Q: How does an antibody grip a helical surface where arginines and carboxylates, costly to strip of water, lie beside nonpolar patches? The target is a DUF2294 family protein from an Actinomycetes bacterium.

Target: MPTTNQGARRADELRAISDAISRITRDGTGRGPVHARAIRDDDAVVVLLSGGLTKGEQSLVDDGRPDAVLALRREFQDLLRPEYVAAVEEITGRRVVTFMSTNTTMPDHAAEIFLLGDALEPAPDAG

Starting Fv: VH: EVQLVESGGGLVRPGRSLRLSCTVSGFTFSSYNMSWVRQAPGKGLEWISFIRIGRFFGTKEYAASVKGRFTISRDDSKNIAYLQMNSLKTEDTAVYYCTRNGGEFIGGRYISGMLVWGQGTTVTVSS VL: DIQMTQSPSSLSASVGDRVTITCRTSQDILYELAWYQQKPGKAPKLLIFDADTLHTGVPSRFSGSGSGTVFTLTISSLQPEDFAAYYCQQEFDMPYTFGQGTRLEIK

Here is the predicted structure of the unmutated complex.
Amino acid sequence: MPTTNQGARRADELRAISDAISRITRDGTGRGPVHARAIRDDDAVVVLLSGGLTKGEQSLVDDGRPDAVLALRREFQDLLRPEYVAAVEEITGRRVVTFMSTNTTMPDHAAEIFLLGDALEPAPDAG
Amino acid sequence: EVQLVESGGGLVRPGRSLRLSCTVSGFTFSSYNMSWVRQAPGKGLEWISFIRIGRFFGTKEYAASVKGRFTISRDDSKNIAYLQMNSLKTEDTAVYYCTRNGGEFIGGRYISGMLVWGQGTTVTVSS
Amino acid sequence: DIQMTQSPSSLSASVGDRVTITCRTSQDILYELAWYQQKPGKAPKLLIFDADTLHTGVPSRFSGSGSGTVFTLTISSLQPEDFAAYYCQQEFDMPYTFGQGTRLEIK
Repeated sequence: MPTTNQGARRADELRAISDAISRITRDGTGRGPVHARAIRDDDAVVVLLSGGLTKGEQSLVDDGRPDAVLALRREFQDLLRPEYVAAVEEITGRRVVTFMSTNTTMPDHAAEIFLLGDALEPAPDAG
Repeated sequence: EVQLVESGGGLVRPGRSLRLSCTVSGFTFSSYNMSWVRQAPGKGLEWISFIRIGRFFGTKEYAASVKGRFTISRDDSKNIAYLQMNSLKTEDTAVYYCTRNGGEFIGGRYISGMLVWGQGTTVTVSS
Repeated sequence: DIQMTQSPSSLSASVGDRVTITCRTSQDILYELAWYQQKPGKAPKLLIFDADTLHTGVPSRFSGSGSGTVFTLTISSLQPEDFAAYYCQQEFDMPYTFGQGTRLEIK
């Protein structure tokens, strides 16, 4: 619960992160998560997502094929990595040193994890 | 300057086919998803189709009203998006717009919407 | 599909008036709503994204608010150039859907 200007600024940042990750996911897979929430502790950003499996993926899970869905999701998350990393770097102003991603299917959850490094140099001032 | 220019509209009889083109310039086309949106005379906007970039396997989405009859495609080497419209019906009469989707940060926020629109091309389906 | 319902469907107002347009959604779409303005014979133009954030170059008399299932677009002091159609659009889930539109006439 933010109670200061610093707390309000952090809350806006976390919302911007979770919104960006949700939108990038939707652009790539066609299905955005039902919920997304970002958490930050010093140098770690964690985005927790739920409800992101497509109807086809959910059908495969229901049919006893969750490993196929997990493999596909790993491929998509690797493909989305450049956009995810760029979004977190843009919003936080810090380099992403490590990106990790994992899913479960029952329940349908994902975690996108970003370990932050040094501050990025500001973009050149155009004038 | 970023530009989208639709072409290929015209008058056709029901049951016939027509192919629309959207020629783009001023940006790296292969980096952006694309949509088609239509507007029947005196009516509102209807999003009808979407195609992803090659990194997302060029996957496609369709509104139910056109699924099975319309095909979106793109040729990144020519900077052209296409909409192939088969089995045209009188209710397909509309102005058709192509749009560039998403992929930008504005004010610290990631935008996934339709920021850039063409001027539209008119398709009239009548006996 | 997520249904989008705008109210009113049309309205007339005078220059200087405050105008409010409402968009209701058939399910919770968080903050993922955009507002578009369309003048006769022109392509739509993005006004507001993320429910409350003005797109670059949009006059500050435009504002958006809301979350979940109810959203509003407000024009605080109507100008002659604001007569147009206005559309809300959800960006939460495909197929992206638009409201039916609100026609604003200036009198």

A: It needs to pair the charges it buries while covering the patches. All structures and binding changes here come from computer prediction, not laboratory measurement. H: and L: mark the antibody's heavy and light chains, each numbered sequentially; unprefixed residues are the target's.

Q: What does the first step, H:F56H, do?

A: It is predicted to impair binding. In CDR-H2, H:Phe56 rests against Gly28 and Leu80. The variant has no reliable pose, but a smaller, polar imidazole probably suits that nonpolar spot less well.

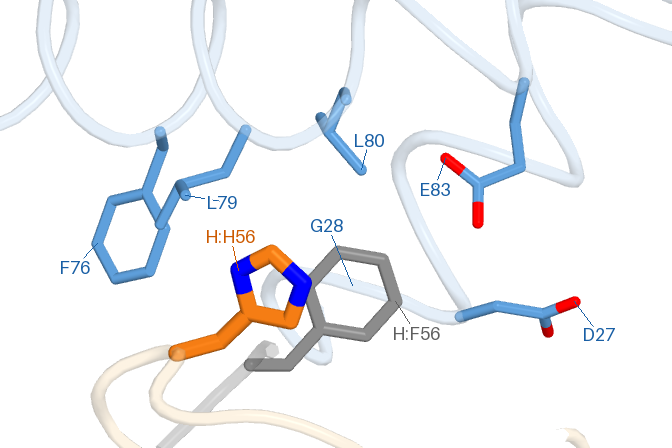
H:F56H, overlaid on the earlier pose near Gly28 and Leu80, with the old side chain gray, the new one orange and target residues blue. Each close-up shows one of several predicted models, with close polar atoms joined by dashes; the text follows the consensus of the predictions, so the two can differ.

Q: And H:F105Y, in CDR-H3?

A: Predicted affinity decreases. H:Phe105 lies against Ala87, Glu90 and Ile91. Tyrosine's placement is uncertain, but its hydroxyl may crowd the patch or lose water without gaining a partner.

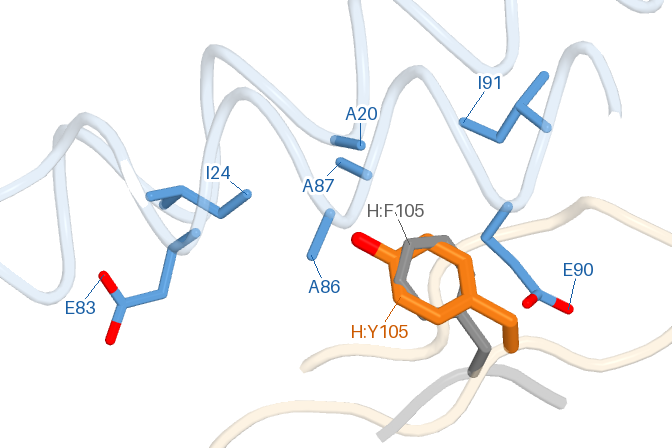
H:F105Y near Ala87, Glu90 and Ile91.

Q: What about H:R52N with H:R55Y?

A: The pair is predicted to be deleterious. In CDR-H2, H:Arg52 hydrogen-bonds to the backbone of Asp27 and Gly28, while H:Arg55 forms a salt bridge with Glu83. Asparagine has less reach and tyrosine no positive charge, but no dependable pose emerges, and neither substitution can be singled out.

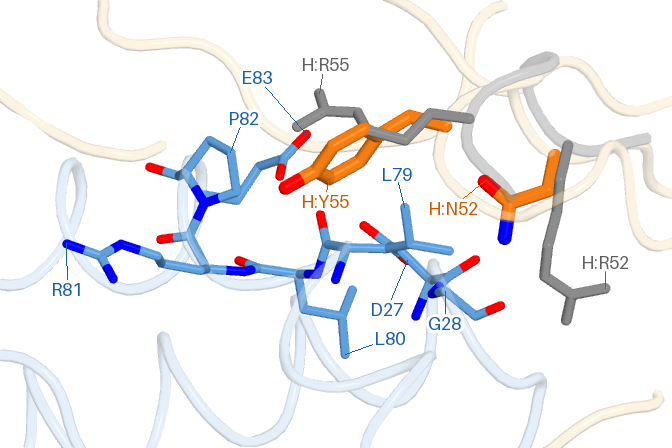
H:R52N and H:R55Y, overlaid on the earlier pose near Asp27, Gly28 and Glu83.

Q: And H:R52I with L:L30G?

A: Together they are predicted to be harmful, and the pose is unresolved. Isoleucine's side chain cannot donate the hydrogen bonds of H:Arg52. L:Leu30 only grazes Val34, though glycine could loosen CDR-L1, so either substitution may be responsible.

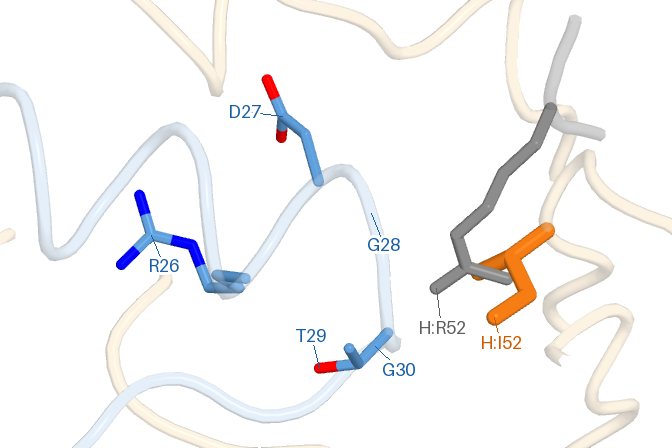
H:R52I beside Asp27 and Gly28.

Q: How does L:E32V fare?

A: It is predicted to impair binding. L:Glu32, in CDR-L1, forms a salt bridge with Arg26. Valine would presumably leave that charge less well compensated, although the variant cannot be placed with confidence.

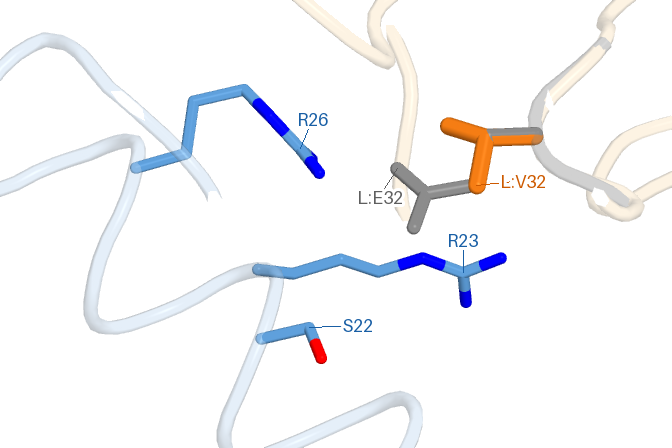
L:E32V, overlaid on the earlier pose near Arg23 and Arg26.

Q: What comes of H:G108L?

A: Predicted affinity increases greatly, making this the current lead. The CDR-H3 glycine skims Ala16 and Ile91; leucine skims those and Glu90, while H:Arg55 gains packing on Pro82. Such light contacts hardly explain the gain. Leucine may also restrict the loop to a favorable shape.

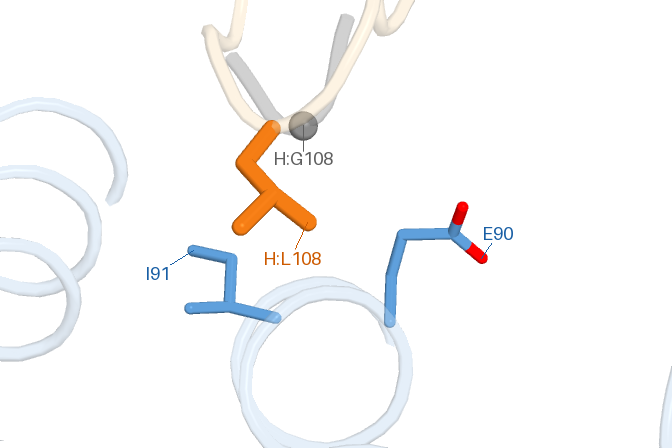
H:G108L beside Glu90 and Ile91.

Q: What does H:F105Y do in this background?

A: It is predicted to be very harmful. Phenylalanine still covers Ala87, Glu90 and Ile91, and tyrosine again yields no trustworthy pose. The patch seems to disfavor the hydroxyl in both backgrounds.

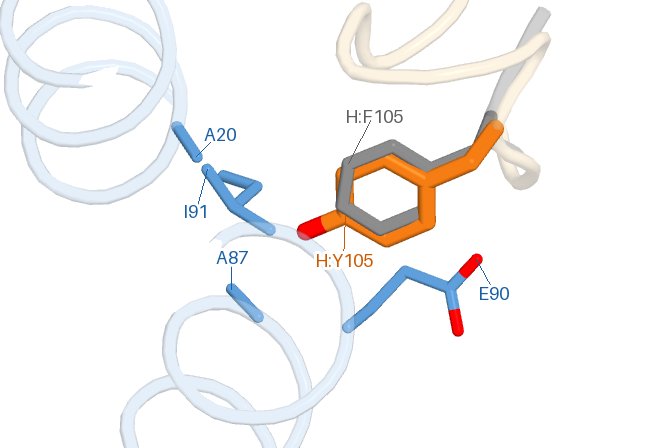
H:F105Y near Ala20, Ala87, Glu90 and Ile91.

Q: And L:E32Q?

A: Predicted affinity decreases sharply. In the current lead, L:Glu32 bridges both Arg23 and Arg26. The variant's pose is uncertain, but glutamine keeps roughly the same shape, which points to the missing charge.

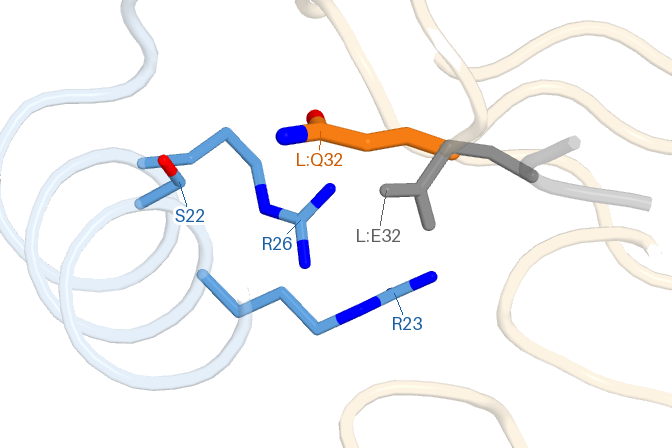
L:E32Q near Arg23 and Arg26.

Q: What about L:Y96T, in CDR-L3?

A: It is predicted to be strongly deleterious. L:Tyr96 only brushes Arg26 and Asp27, and the variant has no settled pose, so contacts explain little. The large ring may support the neighboring loops as threonine cannot.

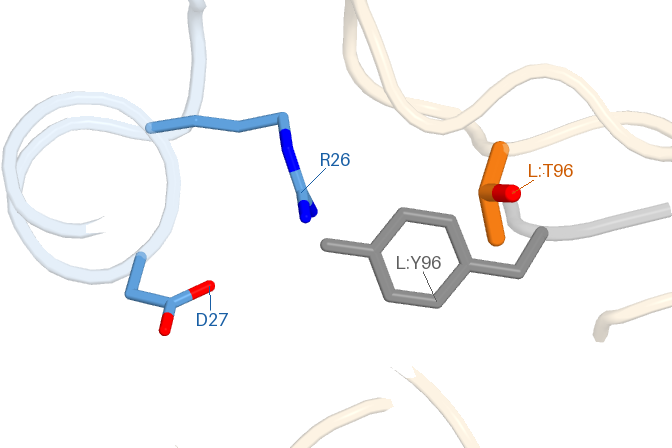
L:Y96T near Arg26 and Asp27.

Q: How does L:Y31F do?

A: It is predicted to impair binding severely. In CDR-L1, L:Tyr31 lies against Arg15 and Asp19 and hydrogen-bonds to the latter. Phenylalanine lacks only the hydroxyl, suggesting that this bond matters, though no reliable pose confirms it.

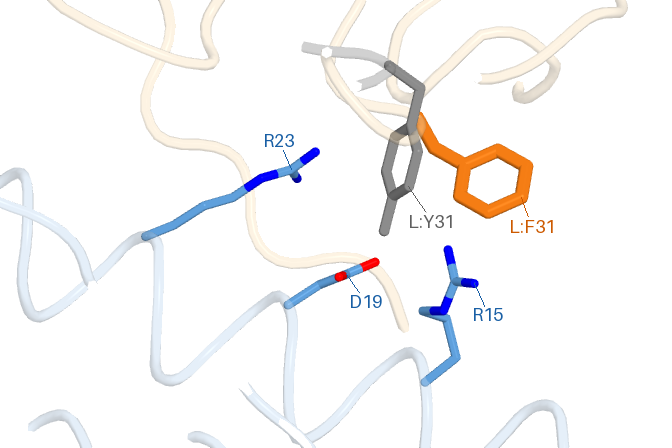
L:Y31F near Arg15 and Asp19.

Q: And H:F105H with H:S112A?

A: Predicted affinity decreases steeply, leaving the pose in doubt. Histidine brings polarity to the patch under H:Phe105, while alanine removes a CDR-H3 hydroxyl lying just within reach of Arg23, Arg26 and Asp27. Their effects cannot be separated.

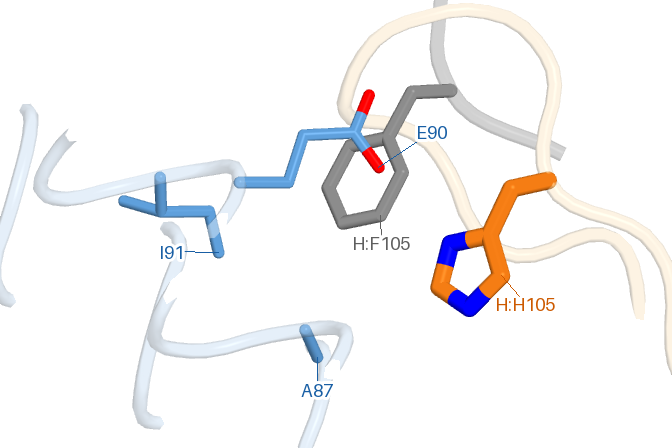
H:F105H near Ala87, Glu90 and Ile91.

Q: What about H:F105N with L:E91Q?

A: The combination is predicted to be highly deleterious, with no credible pose. Asparagine gives up the ring that covers Ala87, Glu90 and Ile91. In CDR-L3, L:Glu91 bonds to Arg26 through its backbone, which glutamine retains, but a negative charge near that arginine disappears. Either could contribute.

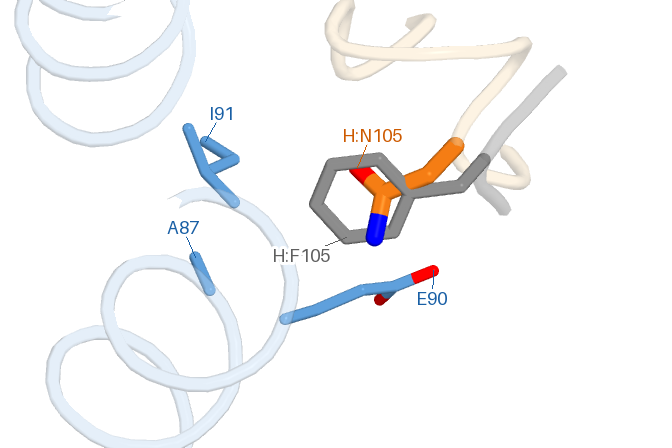
H:F105N near Ala87, Glu90 and Ile91.

Q: What does L:T53V do?

A: It is predicted to be beneficial and joins H:G108L in the current lead. Neither threonine nor valine makes lasting target contact from this CDR-L2 position, so contacts offer no explanation for the effect of swapping hydroxyl for methyl.

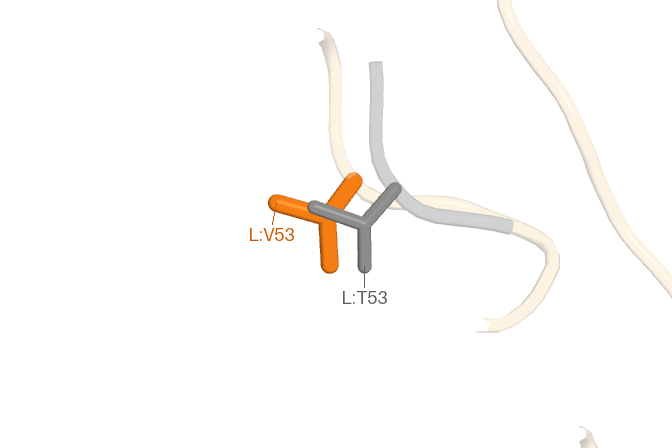
L:T53V, with no target residue close enough to draw.

Q: And H:G54K with H:G107K?

A: The pair is predicted to improve binding, and both enter the current lead. Neither position, in CDR-H2 and CDR-H3 respectively, touches the target consistently before or after. Elsewhere, H:Arg52 gains packing on Asp27, and H:Ser112 a hydrogen bond to it. Firmer loops or added positive charge might help, but neither lysine can be credited alone.

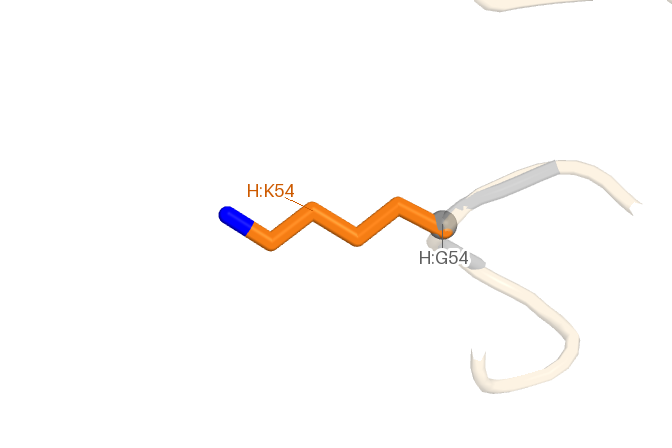
H:G54K, with no target residue near enough to show.

Q: How does L:Y96F fare?

A: It is predicted to be neutral and is not carried forward. Tyrosine now hydrogen-bonds to Arg26; phenylalanine packs against it instead, and L:Glu32 loses its salt bridge to that arginine. Considering the threonine result, the ring appears more important than the hydroxyl.

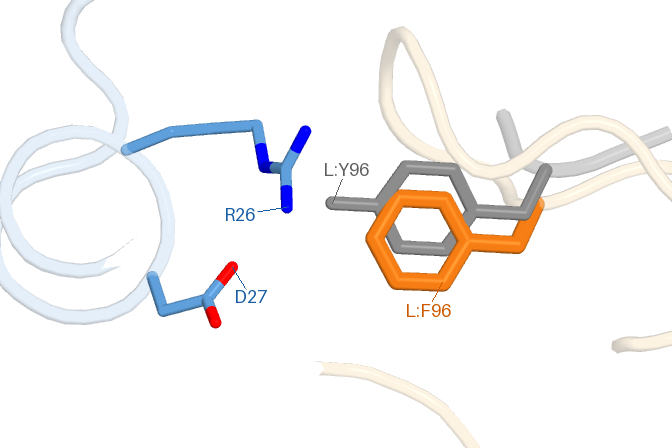
L:Y96F near Arg26 and Asp27.

Q: What does L:E32Q do in the current lead?

A: Predicted affinity decreases greatly. Salt bridges to Arg23 and Arg26 give way to a hydrogen bond with Arg26. H:Arg109 gains packing on Ala16, but H:Ser112 loses its bond to Asp27. A neutral amide seems a poor substitute for a carboxylate here. Since L:Y96F tolerates losing the Arg26 bridge, pairing with Arg23 may matter more.

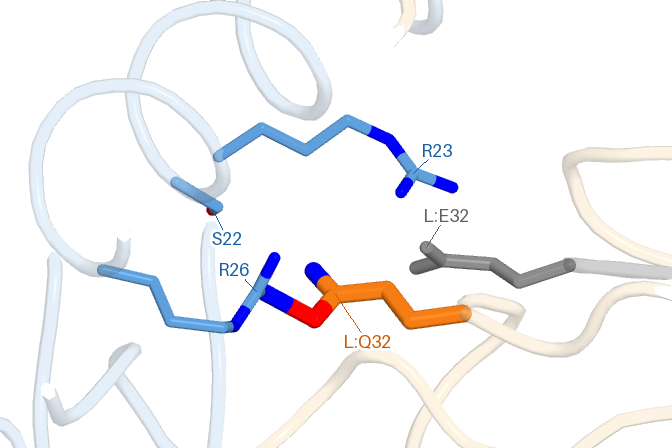
L:E32Q beside Ser22, Arg23 and Arg26.

Q: And H:L108V?

A: It is predicted to be harmful. Leucine now packs against Glu90, whereas valine merely grazes Ala16, Glu90 and Ile91, and the bond from H:Ser112 to Asp27 is lost. As glycine also does worse, leucine's reach probably helps seat the loop.

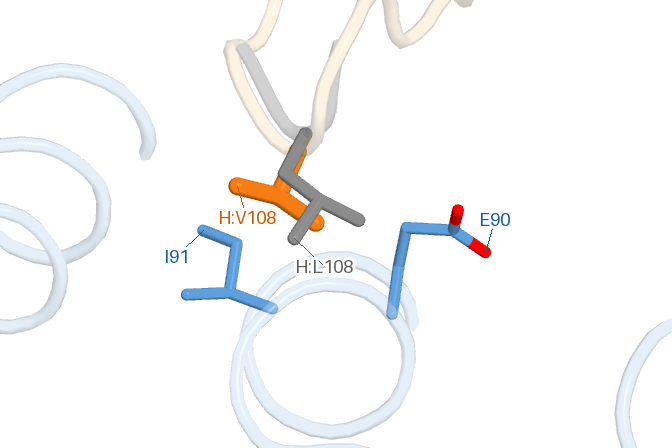
H:L108V beside Glu90 and Ile91.

Q: Which design comes out best?

A: The one carrying H:G108L, L:T53V, H:G54K and H:G107K. Its predicted binding is far better than the starting antibody's, with moderate confidence in the modelled interface.

Final Fv: VH: EVQLVESGGGLVRPGRSLRLSCTVSGFTFSSYNMSWVRQAPGKGLEWISFIRIKRFFGTKEYAASVKGRFTISRDDSKNIAYLQMNSLKTEDTAVYYCTRNGGEFIKLRYISGMLVWGQGTTVTVSS VL: DIQMTQSPSSLSASVGDRVTITCRTSQDILYELAWYQQKPGKAPKLLIFDADVLHTGVPSRFSGSGSGTVFTLTISSLQPEDFAAYYCQQEFDMPYTFGQGTRLEIK

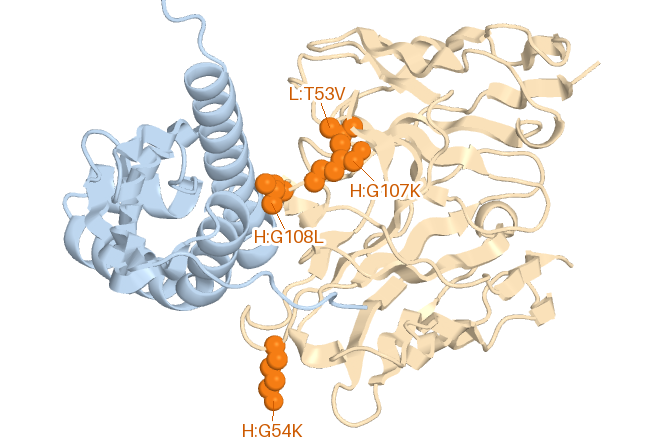
The final complex, with the target pale blue, the antibody pale orange and side chains that differ from the start as orange spheres.

Q: What does this target want from a binder?

A: The predictions favor phenylalanine at H:56 over Gly28, Leu79 and Leu80, phenylalanine at H:105 over Ala87, Glu90 and Ile91, and leucine at H:108 beside Glu90. On the polar side, they favor a carboxylate at L:32 facing Arg23 and Arg26, tyrosine at L:31 for Asp19, and an aromatic ring at L:96.

H:Arg52 and H:Arg55 look worth keeping for the backbone around Asp27 and for Glu83, though they are only changed in paired substitutions. H:Tyr110, lying on Ala20, Arg23 and Ile24, and L:Asp50, paired with Arg23, also carry the modelled interface but are untested. Away from it, the predictions favor valine at L:53 and the lysine pair at H:54 and H:107.

They disfavor polar replacements for H:Phe56 and H:Phe105, neutralizing L:Glu32, removing the hydroxyl of L:Tyr31, shortening H:Leu108, and losing the ring at L:96.